# Nanobody mutations against a DUF306 domain-containing protein

The target is a DUF306 domain-containing protein from Roseobacteraceae, and the binder is a nanobody; each chain is numbered sequentially.

Target sequence: MSVRQDLHILQGATWQFSFVYLDGEGAAVDVSNYEGRLAIRADFSSSTEAYLTSTGGEVDGSITLGADGTVTLAMTAQDTTGLLDDLSELLVFGDMAYRAERFVEFIYDLKLIGDGTTVRALQGKVIVEREVTR

Starting nanobody sequence: QVQLQESGGGLVQPGGSLRLSCAASGSTSSINSMGWYRQDPGKGRELVALITSDGSTYYAGSVKGRFTISRDNAKNTVYLEMSSLKPEDTAVYYCNALTGDTPGIIKGFWGQGTQVTVSS

Modelled complex:
């Protein structure tokens, strides 16, 4: 079942989020043989994407899948630092412009692939808290 | 280990106001940020507001202009002042704290929740 879960990631810090994947009757599902893929996008029309996977490769974070139904999403400090590639203009004055850039919204979903099916396990917003340095 | 205790929920008429409090105890020196989520059965968990240790704030679009988050660092307490309340604000409100020293793993802690009900 797809569940809304908004996420909060601190840029430059290690990030982790875990949950237990349940079937329609509320029982934990052995997902150790599943494949996980999470996509983060700026909006529907954006070509900018970040990915977490259980299979590795050149990705922006990892997904671990356990026999007890535990799904763990993880990004290293390097991964969270690179999540925002845009070094947009910074206004360094006493107005409020630079504070408006402290938090950036994205949308995401997480797909689990197993037992011949693909399900969207989670979806929602990702709020990335940007570090503002002086 | 951080423990979070919410208070201030209740029943209110549309257009009314409430103030939620979240007091943190335990190993509070490592708290990086605190915030509020809300959940109604079948709707999932929505991030409502965040406040950082230096006082920067975030609000979900659905509450911007009506809710104010604030922090009392001396008391390790975060407040959510809610005004112009609507029936769709009805939910269990959960306090969340993210903890971690630099280079450590960020851990999240949750309170038990406080019910806010806005009667139609």
């Amino acid at each position: 079942m797809s569940v809304r879960q908004d996420l909060h990631i601190l840029q430059g810090a290690t990030w982790q989020f875990s949950f237990v994947y349940l079937d329609g009757e509320g029982a934990a599902v052995d997902v150790s043989n599943y494949e996980g893929r999470l996509a983060i996008r700026a909006d529907f029309s954006s070509s900018t994407e970040a990915y977490l996977t259980s299979t590795g490769g050149e990705v922006d974070g990892s997904i671990t899948l356990g026999a007890d139904g535990t799904v763990t999403l993880a990004m290293t400090a390097q991964d969270t630092t690179g999540l925002l590639d845009d070094l947009s203009e910074l206004l360094v004055f006493g107005d409020m412009a630079y504070r408006a850039e402290r938090f950036v919204e994205f949308i995401y979903d997480l797909k689990l692939i197993g037992d011949g099916t693909t399900v969207r396990a989670l979806q929602g917003k990702v709020i990335v808290e940007r570090e503002v340095t002086r | 280990q951080v423990q979070l205790q919410e208070s201030g929920g209740g029943l209110v008429q549309p257009g009314g106001s409430l103030r939620l409090s979240c007091a943190a105890s335990g190993s509070t020196s490592s708290i990086n940020s605190m915030g509020w989520y809300r959940q109604d059965p079948g709707k999932g968990r929505e991030l409502v507001a965040l406040i950082t240790s230096d006082g920067s704030t975030y609000y979900a679009g659905s509450v911007k202009g009506r809710f104010t988050i604030s922090r009392d660092n001396a008391k390790n307490t975060v407040y959510l002042e809610m005004s112009s309340l609507k029936p769709e604000d009805t939910a269990v409100y959960y306090c969340n704290a993210l903890t971690g020293d630099t280079p450590g793993i960020i851990k999240g802690f949750w309170g038990q929740g406080t019910q806010v009900t806005v009667s139609s």

Structures and outcomes here are both computed: each label rests on how a structure prediction model scored the interface, not on a laboratory measurement.

## p.Lys107Phe

This variant changed one CDR3 residue of the starting nanobody, and its predicted affinity increased. Lys107 had made no lasting contact with the target; Phe107 came just within reach of target Phe17. An aromatic side chain may suit that neighbor better than a charged one, though so light a contact explains the gain only in part. The mutation was carried forward into the parent sequence.

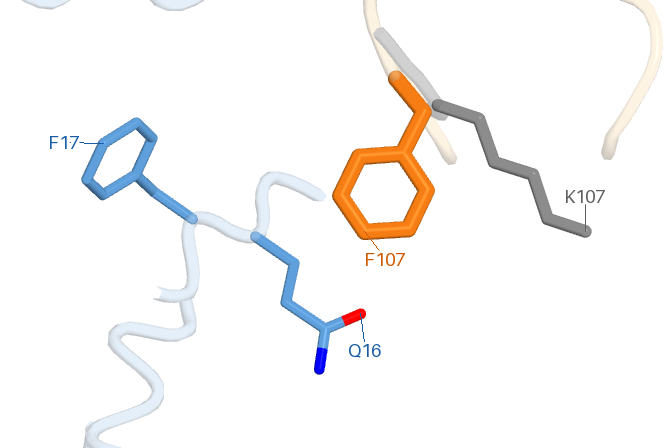
Close-up of p.Lys107Phe near target residues Gln16 and Phe17, with the old side chain gray, the new one orange and the target's residues blue. In every panel, a dashed line is a polar contact in that particular model; the text follows the consensus of the predictions, so the two can differ.

## p.Ser33Ala with p.Ile106Val

One mutation fell in CDR1 and the other in CDR3. Together they made the variant rank far worse than the parent sequence, which stayed unchanged. Ser33 had hydrogen-bonded to target Glu129, and Ile106 had packed against target Leu10 and Ala13. The model could not place the variant with confidence, so no new contacts can be read. Ala33 has no hydroxyl to offer Glu129, a plausible cost, but the pair does not show which mutation mattered more.

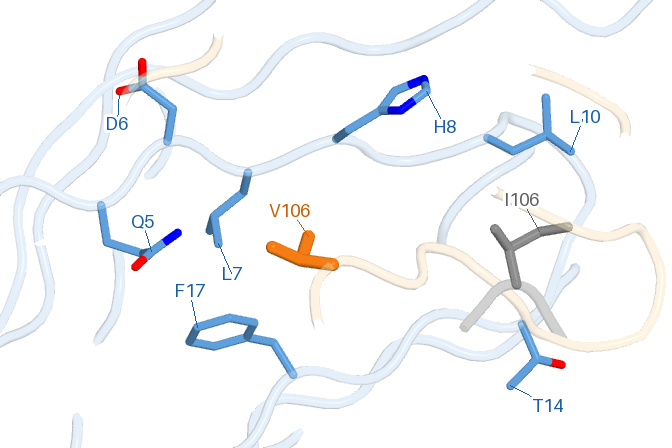
Close-up of p.Ile106Val, with the variant laid onto the earlier design's pose, near target residues Leu7, His8, Leu10 and Thr14.

## p.Tyr58Leu

Computed binding went down sharply with this single CDR2 mutation, and the parent sequence was kept. Tyr58 had packed against target Phe103 and Ile127 and hydrogen-bonded to target Glu105. With Leu58, the predicted placement was no longer reliable. Leucine is greasy too, but it is smaller and has no aromatic ring, which probably left this patch poorly covered.

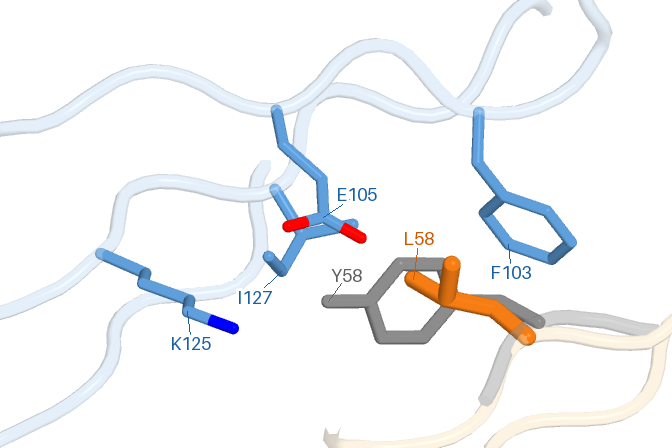
Close-up of p.Tyr58Leu near target residues Phe103, Glu105, Lys125 and Ile127.

## p.Leu50Ile with p.Tyr58Val

Both mutations were in CDR2, and the variant ranked far lower than the parent sequence, which remained in place. Leu50 had packed against target His8 and Phe103, next to the surface covered by Tyr58. Neither new side chain could be positioned confidently. Val58 is smaller still than the leucine that had already failed there, so loss of the aromatic ring is a likely contributor; the effect of Ile50 cannot be separated.

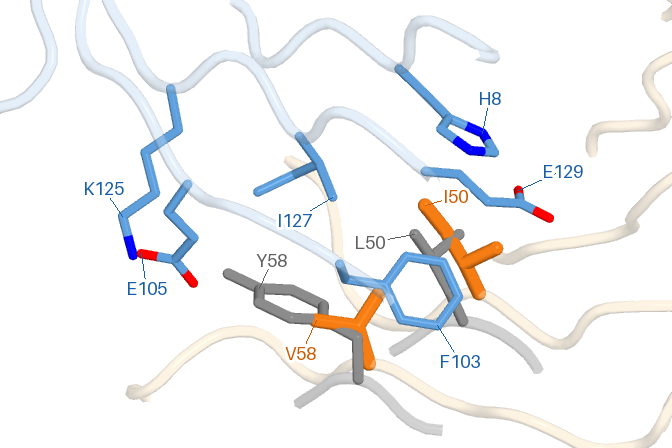
Close-up of p.Leu50Ile and p.Tyr58Val near target residues His8, Phe103, Glu105 and Ile127.

## p.Thr52Trp with p.Gly104Trp

Two tryptophans, one in CDR2 and one in CDR3, brought a large decrease in predicted affinity. The parent sequence did not change. Thr52 had packed against target Arg102 and Phe103, while the backbone of Gly104 had hydrogen-bonded to target Thr14. The model gave no trustworthy arrangement for either replacement. Each mutation put a very large side chain where a small one, or none, had been, and crowding is a reasonable inference for the pair.

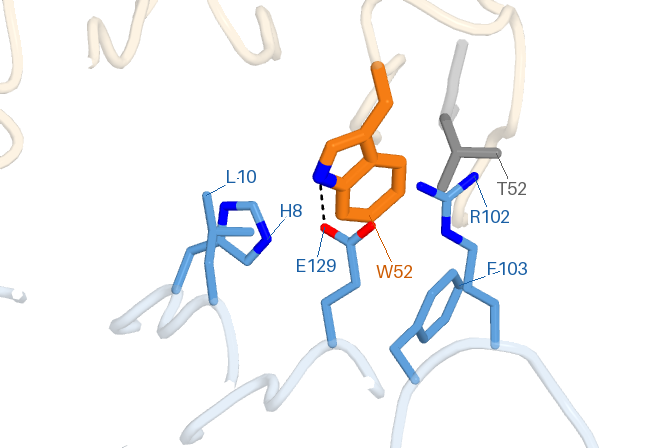
Close-up of p.Thr52Trp near target residues His8, Arg102, Phe103 and Glu129.

## p.Leu50Arg

This CDR2 mutation, made alone, ranked far worse, and Leu50 was retained. The leucine had rested against target His8 and Phe103. Arg50 had no dependable predicted position. The likeliest reason is charge: arginine brings a positive group to a place where the parent sequence had an apolar side chain.

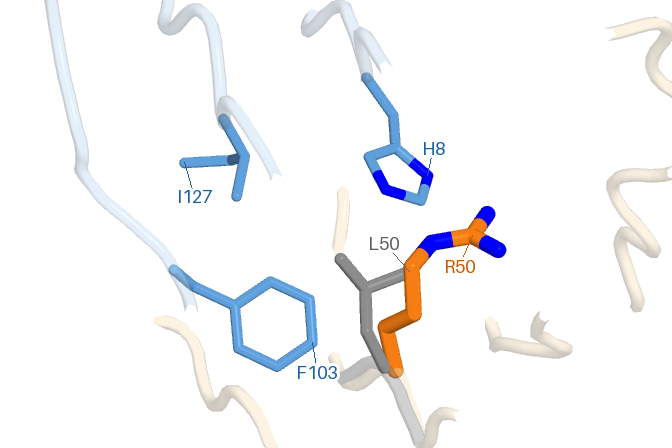
Close-up of p.Leu50Arg, with the variant laid onto the earlier design's pose, near target residues His8, Phe103 and Ile127.

## p.Leu50Pro with p.Tyr58Asn

With these two CDR2 mutations, computed binding went down by a wide margin, so neither was kept. The parent's Leu50 contacts with target His8 and Phe103 were at stake, as were Tyr58's packing on Phe103 and Ile127 and its hydrogen bond to Glu105. The modelled interface could not be resolved. Asn58 is polar and has no ring, so it probably could not replace tyrosine's packing; Pro50 may have added a separate cost.

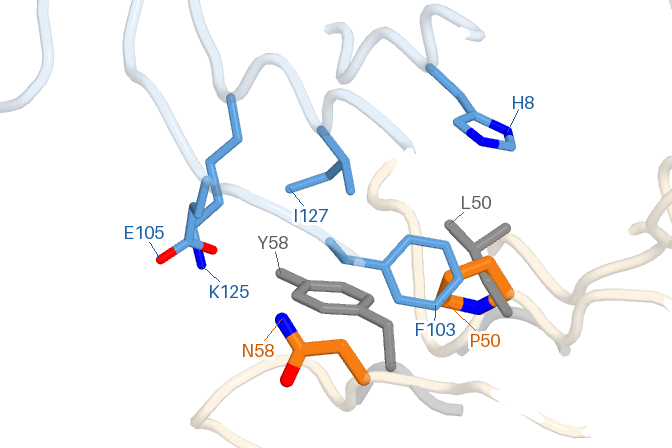
Close-up of p.Leu50Pro and p.Tyr58Asn, with the variant laid onto the earlier design's pose, near target residues His8, Phe103, Glu105 and Ile127.

## p.Ser33Ile with p.Phe107Ala

This variant paired a CDR1 mutation with a change at the CDR3 position already altered to phenylalanine. It ranked far lower, and the parent sequence kept both Ser33 and Phe107. Ser33 had hydrogen-bonded to target Glu129; Phe107 had made only slight contact with target Phe17. The prediction was too uncertain to show what replaced them. Ile33 cannot make a side-chain hydrogen bond to Glu129, which may account for part of the loss.

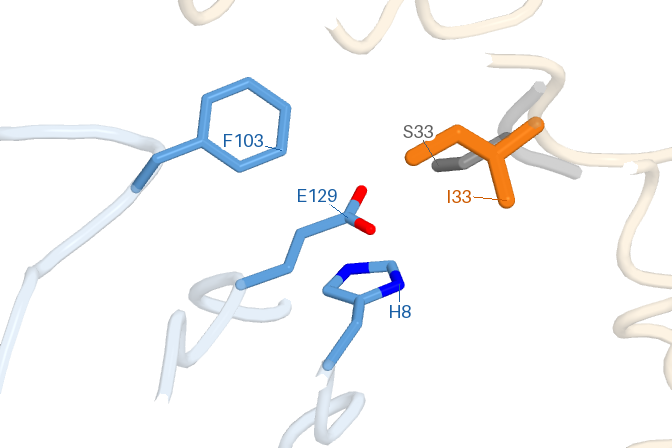
Close-up of p.Ser33Ile near target residues His8, Phe103 and Glu129.

## p.Leu50Arg with p.Gly104Phe

Predicted affinity decreased greatly when Arg50 was combined with a new aromatic residue in CDR3. Neither mutation entered the parent sequence. Leu50 had packed on target His8 and Phe103, and the Gly104 backbone had hydrogen-bonded to target Thr14. No firm placement emerged for the variant. Since Arg50 alone had already done badly, its charge may be enough to explain the result, which leaves the effect of Phe104 unknown.

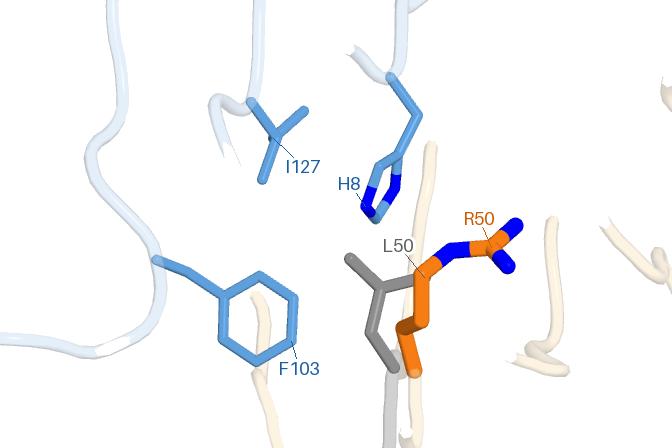
Close-up of p.Leu50Arg near target residues His8, Phe103 and Ile127.

## p.Asp54Glu with p.Ser56Lys

These paired CDR2 mutations ranked far worse than the parent sequence, which was left as it was. Asp54 had formed a salt bridge with target Arg102, and Ser56 had hydrogen-bonded to and packed against the same arginine. The model lost confidence in how the variant sat. Glu54 preserved the negative charge, but Lys56 brought a positive one close to Arg102, so repulsion is one possible cause. The pair does not settle which mutation did the harm.

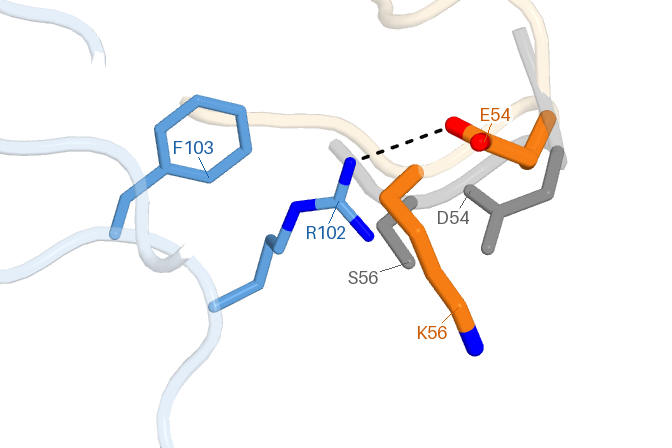
Close-up of p.Asp54Glu and p.Ser56Lys near target residues Arg102 and Phe103.

## p.Thr52Tyr

Computed binding went down heavily with this one CDR2 mutation, and Thr52 stayed. The threonine had packed against target Arg102 and Phe103. Tyr52 could not be located with any certainty. Tyrosine is much larger than threonine, and the space beside those residues may not accommodate it.

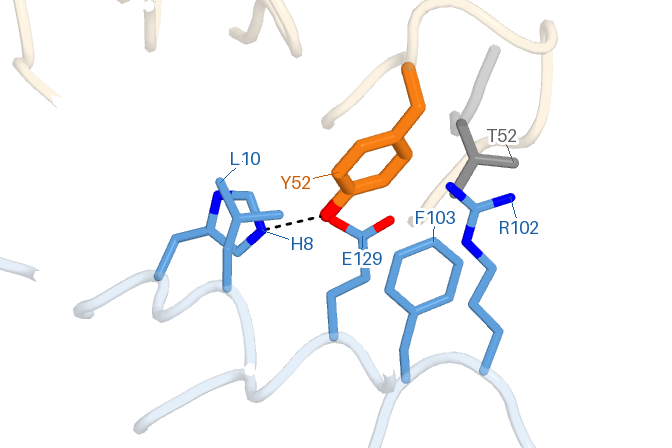
Close-up of p.Thr52Tyr near target residues His8, Arg102, Phe103 and Glu129.

## p.Asp54Arg

Reversing the charge at this CDR2 position made the variant rank far lower, and the parent sequence held. Asp54 had formed a salt bridge with target Arg102. Arg54 had no lasting contact with the target, and neighboring Thr52 also lost its packing on Arg102. Two positive side chains would be expected to repel each other, which fits the disappearance of both contacts.

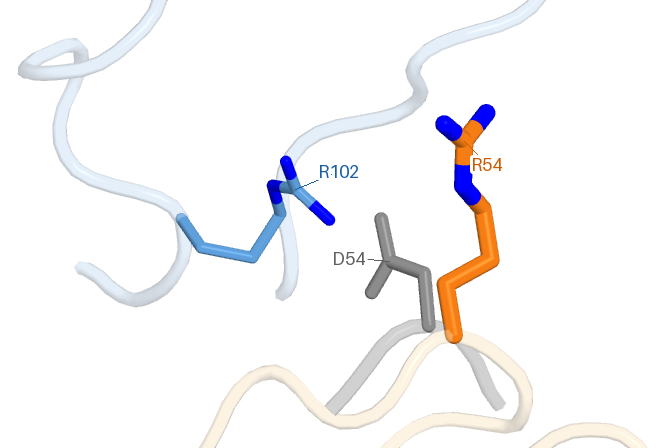
Close-up of p.Asp54Arg near target residue Arg102.

## p.Leu50Tyr

This variant ranked much worse than the parent sequence, and Leu50 was again retained. Leucine had packed on target His8 and Phe103; the model offered no secure position for the tyrosine. Tyr50 is uncharged but considerably larger and carries a hydroxyl, so it may simply fit poorly there.

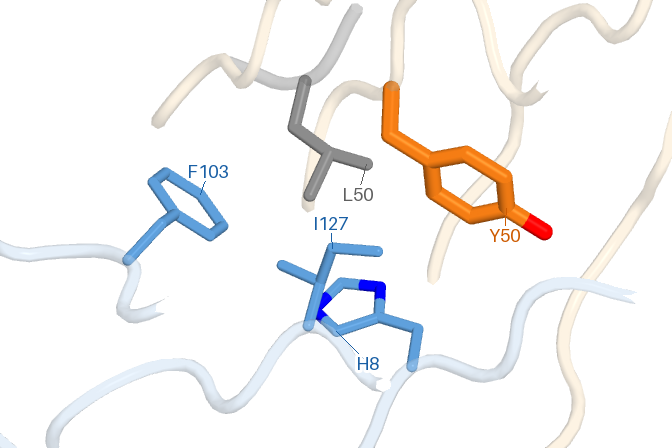
Close-up of p.Leu50Tyr near target residues His8, Phe103 and Ile127.

## p.Asn32Lys

Predicted affinity increased with this CDR1 mutation, which joined p.Lys107Phe in the parent sequence. Asn32 had only grazed target Leu10, whereas Lys32 packed against it. Although lysine ends in a charge, its long hydrocarbon chain can cover an apolar residue, a likely source of the gain.

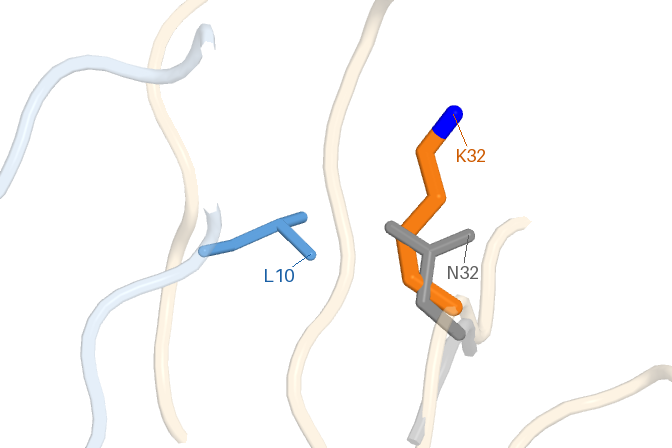
Close-up of p.Asn32Lys near target residue Leu10.

## p.Leu50Asp

The parent sequence ranked far higher than this CDR2 variant and was kept. Leu50 had packed against target His8 and Phe103, while Asp50 had no clear predicted placement. Aspartate is short and negatively charged, and so probably a poor substitute for an apolar contact.

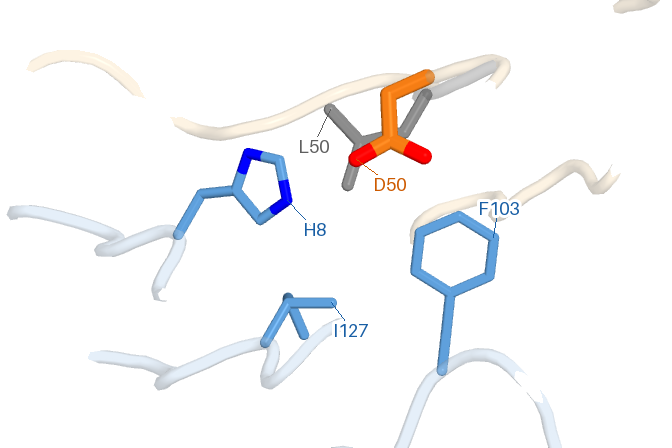
Close-up of p.Leu50Asp, with the variant laid onto the earlier design's pose, near target residues His8, Phe103 and Ile127.

## p.Asp54Gly with p.Ile106Tyr

Together, these CDR2 and CDR3 mutations caused a large drop in computed binding, and neither was retained. Asp54's salt bridge with target Arg102 vanished, Gly54 made no lasting contact, and Thr52 lost its packing on Arg102. Ile106 had packed on target Leu10 and Ala13, but Tyr106 packed on target Ser18 instead. Loss of the negative charge at position 54 is a likely contributor, though the share due to Tyr106 is unknown.

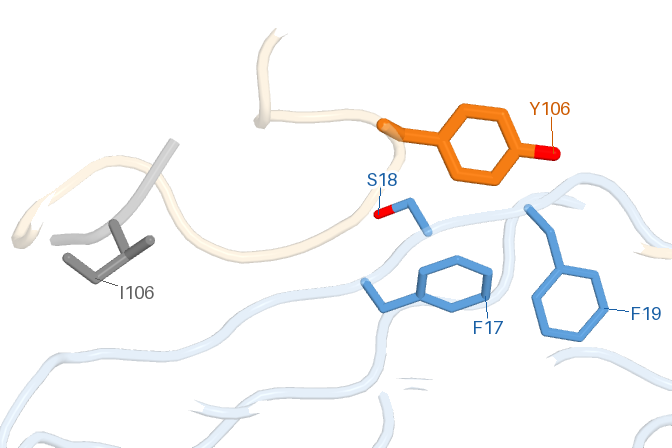
Close-up of p.Ile106Tyr, with the old binder laid onto the new pose, near target residues Phe17, Ser18 and Phe19.

## p.Tyr58Trp with p.Tyr59Lys

This pair of neighboring CDR2 mutations ranked better than the parent sequence, and both were carried forward. Trp58 kept the packing on target Phe103 and Ile127 but not the hydrogen bond to target Glu105. Neither Tyr59 nor Lys59 made lasting contact. The large aromatic surface of tryptophan may have outweighed the lost hydrogen bond, but the contacts do not reveal what Lys59 contributed.

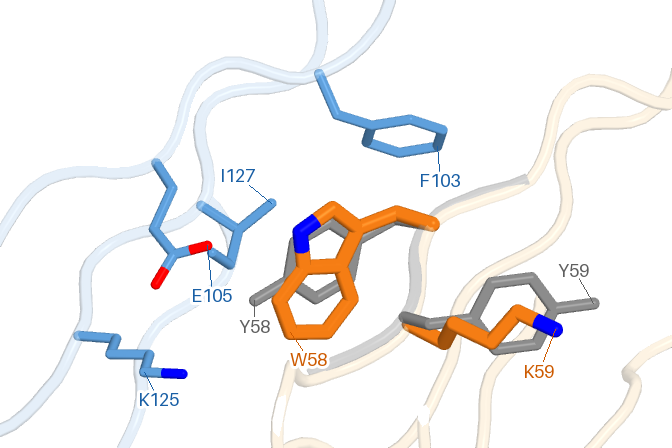
Close-up of p.Tyr58Trp and p.Tyr59Lys near target residues Phe103, Glu105, Lys125 and Ile127.

## The overall best design

The best design carried p.Asn32Lys, p.Tyr58Trp, p.Tyr59Lys and p.Lys107Phe. It ranked far better than the starting nanobody, with moderate confidence in its modelled interface.

Final nanobody sequence: QVQLQESGGGLVQPGGSLRLSCAASGSTSSIKSMGWYRQDPGKGRELVALITSDGSTWKAGSVKGRFTISRDNAKNTVYLEMSSLKPEDTAVYYCNALTGDTPGIIFGFWGQGTQVTVSS

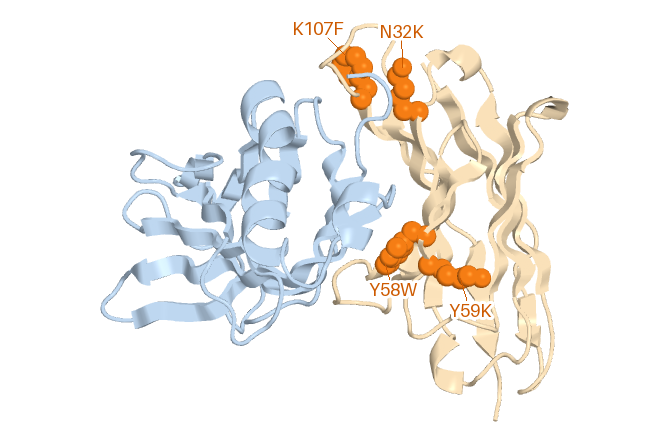
The whole final complex, with the target pale blue, the binder pale orange and the side chains that differ from the start shown as orange spheres.

## What this target wants from a binder

The predictions favor a CDR2 centered on leucine at position 50, facing target His8 and Phe103. Arginine, tyrosine and aspartate each failed there alone; isoleucine and proline failed only in pairs, so their own effects are less certain. Position 58 favors a large aromatic residue against target Phe103 and Ile127: tryptophan appeared in an improved pair, while leucine, valine and asparagine accompanied large losses.

Near target Arg102, the predictions favor a small Thr52 and a negatively charged Asp54. Tyrosine at 52 and arginine at 54 were each harmful alone. Ser56 also belongs to this patch, but lysine there was tested only alongside Glu54.

In CDR1, Lys32 is favored against target Leu10, and Ser33 is best kept for its hydrogen bond to target Glu129, although its replacements were tested only in pairs. In CDR3, Phe107 is favored over lysine. Keeping Gly104 beside target Thr14 and Ile106 against target Leu10 and Ala13 is the cautious choice, since changes at both were tested only in combination. The backbones of framework residues Arg45 and Leu47 also hydrogen-bond to the target around Gln5 and Asp6, but no variant tested those positions.

Overall, the predictions advise against charge or extra bulk at position 50, large aromatic residues at position 52, and positive charge at position 54.